Antibody recognition of a bacterial peptide-methionine (R)-S-oxide reductase

The binder, an antibody Fv, covered a surface of the reductase made mostly of loops, with short stretches of strand and helix. Many of its side chains were acidic, with hydrophobic ones scattered among them. All structures were modelled and all effects on binding computed from them, not measured.

Target: MNKTEKEWQKELSPEQFAICRKKGTERAFTGRYYDCKDTGTYLCSCCANELFSSETKYDSGSGWPSFWEPMEDAIKTESDNSIGMQRVEVLCKECGAHLGHVFEDGPQPTGLRYCINSVSLKLNKD

Starting design: VH: QVQLQESGPGLVKPSQTLSLSCTVSGGSISSSNYLWSWIRQYPGKGLEWIGYIRYSGVTNYNPSLKSRITISQHTSENQFSLKLNSVTVADTAVYYCARKRRRRFGQEEEVIWGQGTMVTVSS VL: QSVLTQPPSASGSPGQSVTISCTGTSSDAEGRVYVSWYQHHPGKAPKLIISEVSKRPSGVPDRFSGSKSGNTASLTVSGLQAEDEAEYYCSSRDMNGNEVFGGGTKLTVL

Binder residues carry H: (heavy chain) or L: (light chain), and target residues have no prefix. Numbering is sequential along each chain. Each step was applied to the running best, initially the starting design.

1. The edits were H:R103->G + H:F105->P + H:G106->D, all in CDR-H3. The arginine had salt-bridged to E72, the phenylalanine had rested on E55, T56 and W68, and the glycine had grazed E55. Once they were introduced, the predicted interaction weakened. No reliable pose emerged, but trading a cation and an aromatic ring for an acid plausibly suited this acidic surface poorly.

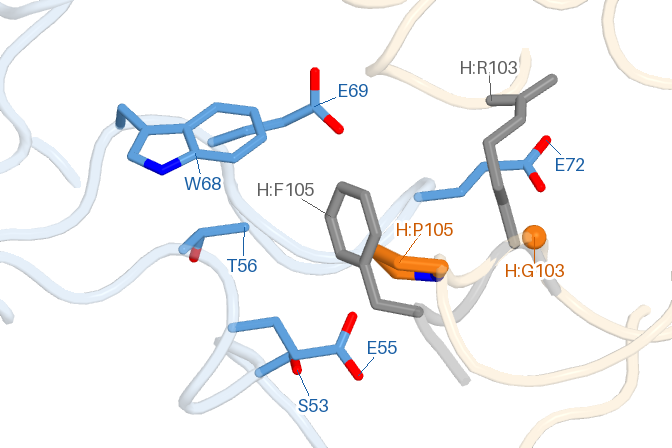
H:F105->P and H:R103->G near E55, T56, W68 and E72, with old side chains gray, new ones orange and target residues blue. Dashes in these pictures mark polar contacts in a single prediction; the text goes by what most predictions agree on, which may be fewer bonds.

2. In H:R54->V + H:R104->F + L:Y34->L + L:N96->H, H:R54 had paired with D73 and E94, and H:R104 with E50; the light-chain residues had made only glancing contact. The edits probably left the binder holding the target far less tightly. The variant could not be placed with confidence, though neither hydrophobic replacement could have supplied arginine's charge.

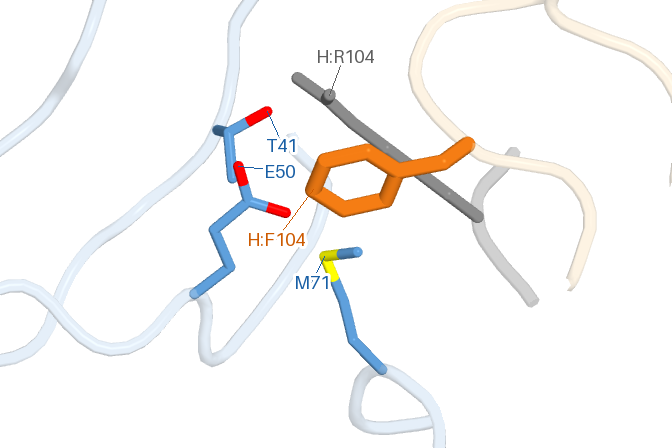
H:R104->F near T41, E50 and M71, overlaid on the earlier pose.

3. L:G97->S + L:E99->Y changed CDR-L3, where the glycine had brushed E72 and the glutamate had no lasting contact. In predicted binding, the pair made the binder superior to the running best, and it was carried forward. L:S97 hydrogen-bonded to the D73 backbone and L:Y99 to E72. H:K100 and H:L35 also engaged E72, while H:R103 moved its salt bridge to E69. Exchanging an acid for a hydrogen-bond donor beside E72 likely helped, although neither edit was tested alone.

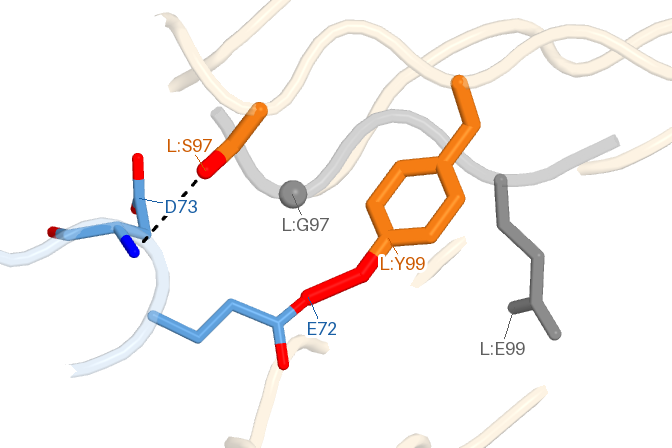
L:G97->S and L:E99->Y beside E72 and D73.

4. H:K100->N + H:R104->W + L:M95->F replaced a lysine paired with E72, an arginine paired with E50, and a methionine lying against T77 and V102. Against the running best, the variant lost heavily on predicted affinity. H:W104 spread over S53, E55, T56 and M71, but H:N100 and L:F95 found no steady partner, and L:N96 lost its hydrogen bonds to T77. The added packing apparently could not repay the lost polar contacts.

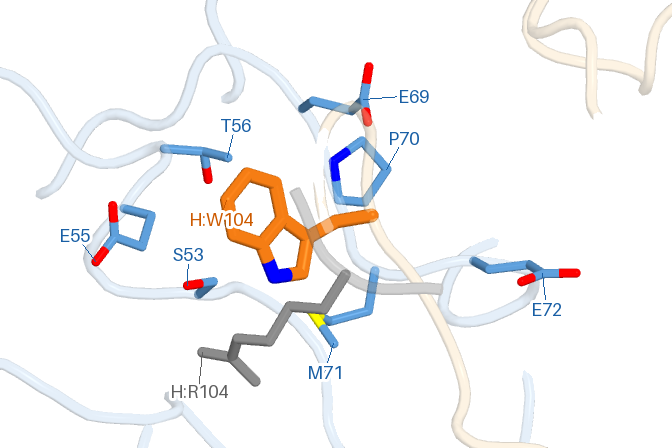
H:R104->W among S53, E55, T56 and M71, with the old binder overlaid on the new pose.

5. H:R54->H + L:N96->Q altered the partner of D73 and E94 and the asparagine hydrogen-bonded to T77. According to the prediction, the variant bound much worse than the running best. Its pose was uncertain. Histidine is shorter than arginine and mostly neutral, while glutamine's extra length may have misplaced the amide.

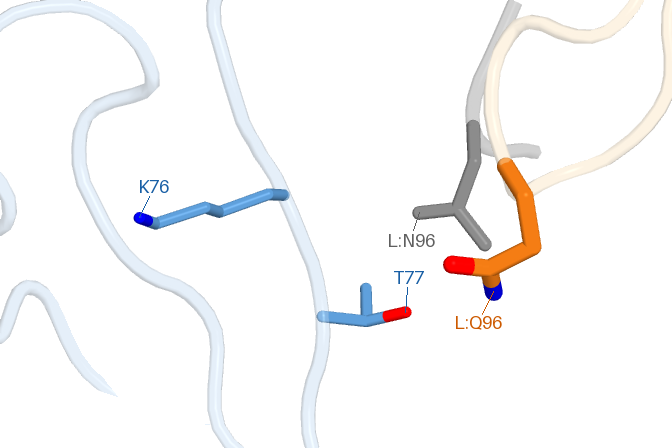
L:N96->Q near K76 and T77, overlaid on the earlier pose.

6. Before H:R104->P + L:Y34->F + L:R93->K + L:Y99->L, these residues had bonded to E50, E69, E72 and E72, respectively. With the edits in place, the modelled interaction weakened. H:P104 still touched M71, L:F34 lay against E69, P109 and T110, and L:K93 against E72, but none kept its polar bond. L:L99 lost contact, and H:R103 let go of E69 and E72. The carboxylates seemed to need bonding partners beyond mere packing.

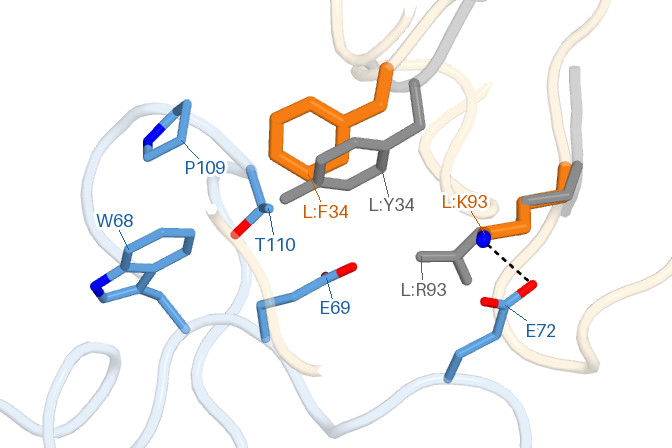
L:Y34->F and L:R93->K near E69, E72, P109 and T110.

7. In H:V58->I + L:A29->V + L:P57->A + L:M95->L, the valine had packed against K93 and E94 and the methionine against T77 and V102; the other two had no steady contact. The set probably left the binder gripping more tightly, and it became the running best. H:I58 kept the same partners, L:V29 reached L112, L:L95 only skimmed I75, L112 and Y114, and L:A57 stayed clear. The new hydrophobic contact with L112 may have contributed, but the contacts explained the gain only partly.

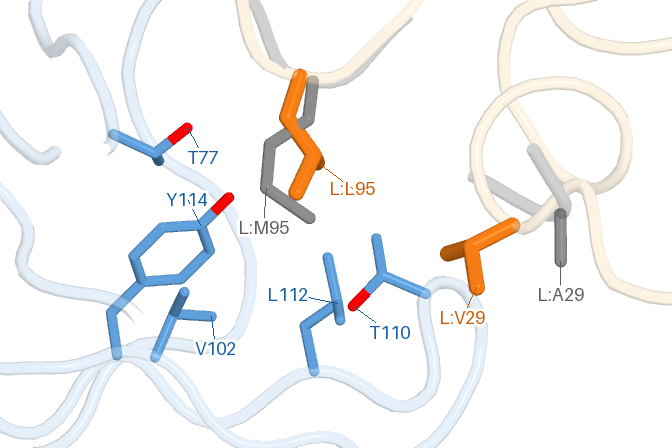
L:M95->L and L:A29->V near T77, V102, L112 and Y114.

8. H:R54->F + H:I58->F + H:F105->L + L:V29->L changed the cation at D73 and E94, along with residues covering K93 and E94, the W68 patch, and L112. For binding, the set presumably made the design far inferior to the running best. H:F54 scarcely reached the acids, H:F58 left K93, H:L105 left T56 and L:L29 left L112. Lost charge pairing and poorer fit were both likely causes.

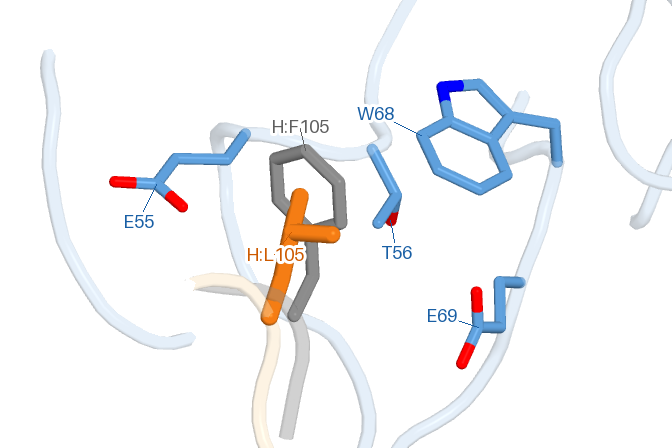
H:F105->L against E55, T56 and W68.

9. H:R102->Q + L:Y99->D replaced hydrogen-bond partners of E72, the arginine having bonded to its backbone. The variant lost to the running best on computed affinity by a wide margin. No dependable pose was found. Removing a positive charge and adding a negative one beside E72 may have caused repulsion.

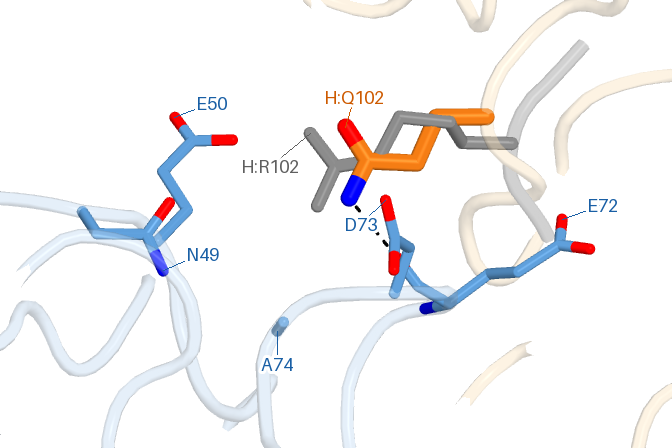
H:R102->Q near E50, E72 and D73.

10. H:N60->K + L:Y99->T altered an asparagine at the edge of K93 and the tyrosine bonded to E72. The variant was predicted to bind much worse than the running best. Its placement was unresolved. Threonine's hydroxyl was probably too near the backbone to reach E72, and the new lysine may have repelled K93.

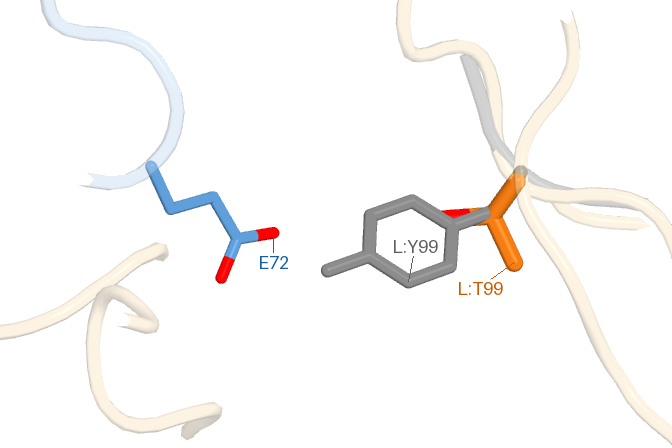
L:Y99->T near E72, overlaid on the earlier pose.

11. Of the residues in H:S30->R + L:G31->K + L:R93->Y, only L:R93 had held the target, packing and salt-bridging at E72. Once the edits were introduced, the predicted interaction persisted essentially unaltered, and the running best was retained. L:Y93 kept the packing, L:K31 formed a salt bridge with E104, and H:R30 found no partner. The new ion pair may have offset the lost one.

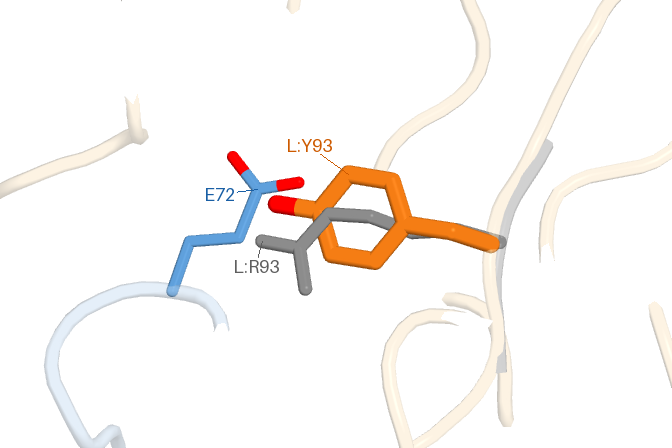
L:R93->Y beside E72.

12. Before H:Y52->F + H:R54->T + H:T59->F + L:V33->M, the tyrosine had hydrogen-bonded to D73, the arginine had bridged D73 and E94, the threonine had grazed K93, and the valine had lain on T110. The edits probably loosened binding greatly. H:F52 only packed on D73, H:T54 hardly reached it, and H:S56 lost its bond to E94. H:F59 still only grazed K93, while L:M33 added P109. Stripping the acids of their partners seemed the main cost.

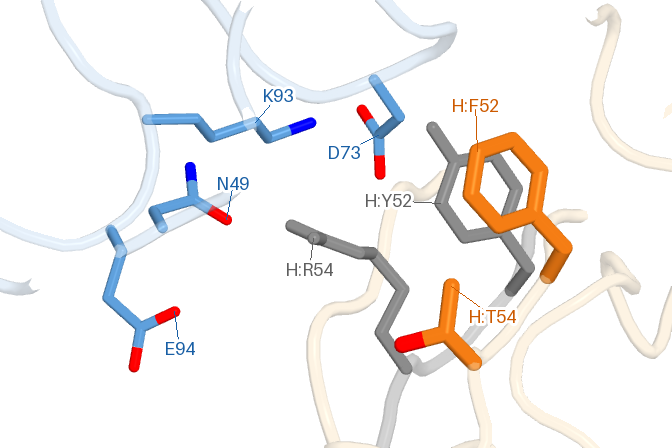
H:R54->T and H:Y52->F near D73 and E94.

13. H:Y52->H + H:I58->M + H:R102->P + H:R103->M changed the donor to D73, the residue over K93 and E94, and the arginines bonded to E72, of which H:R103 also paired with E69. In expected binding, the variant was far inferior to the running best. H:H52 kept its hydrogen bond, but H:M58 left K93, H:P102 merely packed on E72, and H:M103 lost E69 and the backbone-to-backbone bond with E72. CDR-H3 likely needed both its charge and its main-chain geometry.

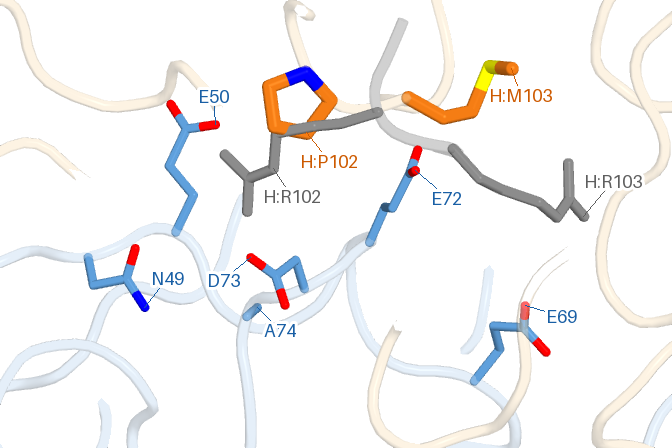
H:R103->M and H:R102->P near E69, E72 and D73.

14. In H:R54->K + H:Q107->V + H:E108->R, the arginine had engaged D73 and E94, and the other two had no stable contact. Against the running best, the variant won on predicted affinity and took its place. H:K54 preserved the salt bridges and the bond to the D73 backbone, unlike the uncharged replacements whose poses could be read. L:N96 gained packing on T77, and H:I58 lost it on E94. H:V107 and H:R108 stayed off the target, so contacts did not explain the gain; a more positive net charge may have helped.

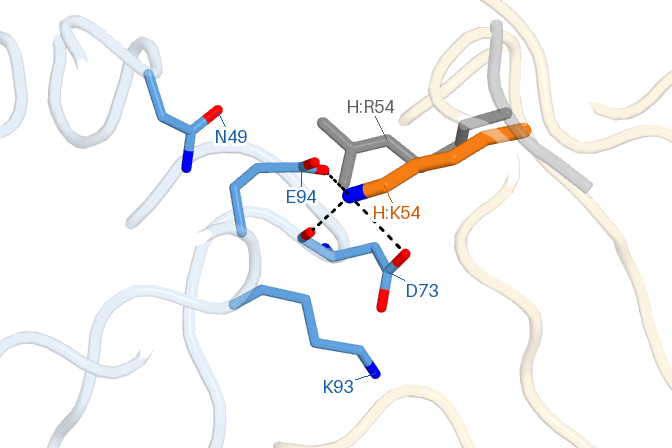
H:R54->K beside D73 and E94.

15. Before H:L35->A + L:R32->K + L:N96->D + L:Y99->D, the leucine and tyrosine had flanked E72, the arginine had paired with E104, and the asparagine had bonded to T77. According to the prediction, the variant bound far worse than the running best. No trustworthy pose resulted. The aspartates may have been repelled by the acidic surface, and alanine offered E72 less cover.

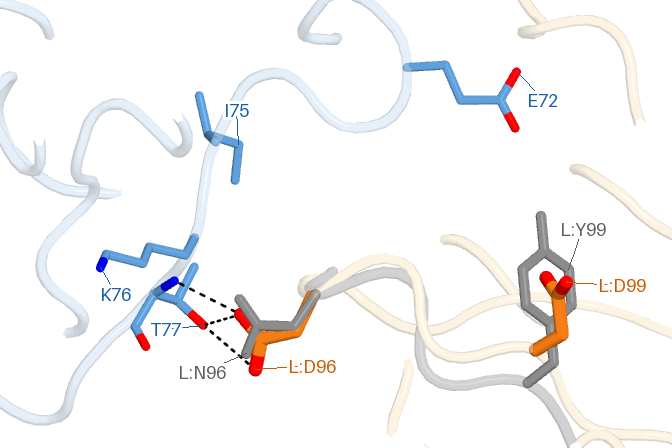
L:N96->D and L:Y99->D near E72 and T77.

16. H:R103->K + H:F105->I + L:L95->F altered the residue bonded to E69 and E72, the ring on E55, T56 and W68, and a leucine by then resting on T77. With these edits, the modelled interaction weakened sharply. Most contacts survived, and L:F95 added L112, but H:K103 lost the backbone-to-backbone bond with E72, and L:N96 its packing on T77. These small changes did not fully account for so large a drop.

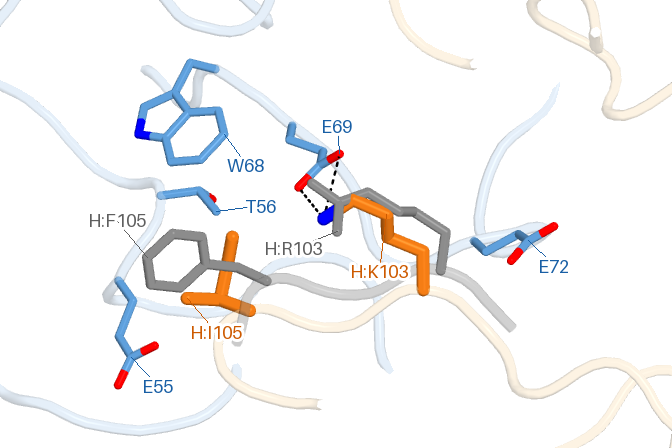
H:R103->K and H:F105->I near T56, W68, E69 and E72.

The overall best came from step 14 and included the edits of steps 3 and 7. It had a confidently modelled interface and was predicted to bind far better than the starting design.

Final design: VH: QVQLQESGPGLVKPSQTLSLSCTVSGGSISSSNYLWSWIRQYPGKGLEWIGYIKYSGITNYNPSLKSRITISQHTSENQFSLKLNSVTVADTAVYYCARKRRRRFGVREEVIWGQGTMVTVSS VL: QSVLTQPPSASGSPGQSVTISCTGTSSDVEGRVYVSWYQHHPGKAPKLIISEVSKRASGVPDRFSGSKSGNTASLTVSGLQAEDEAEYYCSSRDLNSNYVFGGGTKLTVL

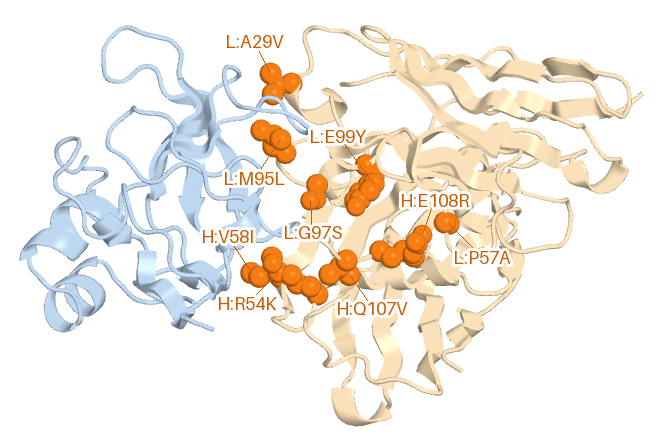
The final complex, with the target pale blue, the binder pale orange and side chains that differ from the start as orange spheres.

The predictions favored cations and hydrogen-bond donors around the target's acids, although grouped edits left every single-position preference an inference. D73 and E94 called for a long cation, lysine or arginine, at H:54, supported by H:Y52 and H:S56. E72 was best surrounded by H:K100, H:R102, H:R103, L:R93 and L:Y99, with H:L35 packing alongside. H:R103 and L:Y34 served E69, and L:R32 served E104.

Around this core, the predictions favored H:F105 on the W68 patch, H:R104 against M71, L:N96 bonded to T77, and moderate aliphatic side chains at H:58, L:29 and L:95. The things to avoid were uncharged residues at H:54, acidic or shorter ones at L:99, phenylalanine at L:95, changes to the CDR-H3 stretch from H:R102 to H:F105, and trading polar bonds to the acids for hydrophobic bulk.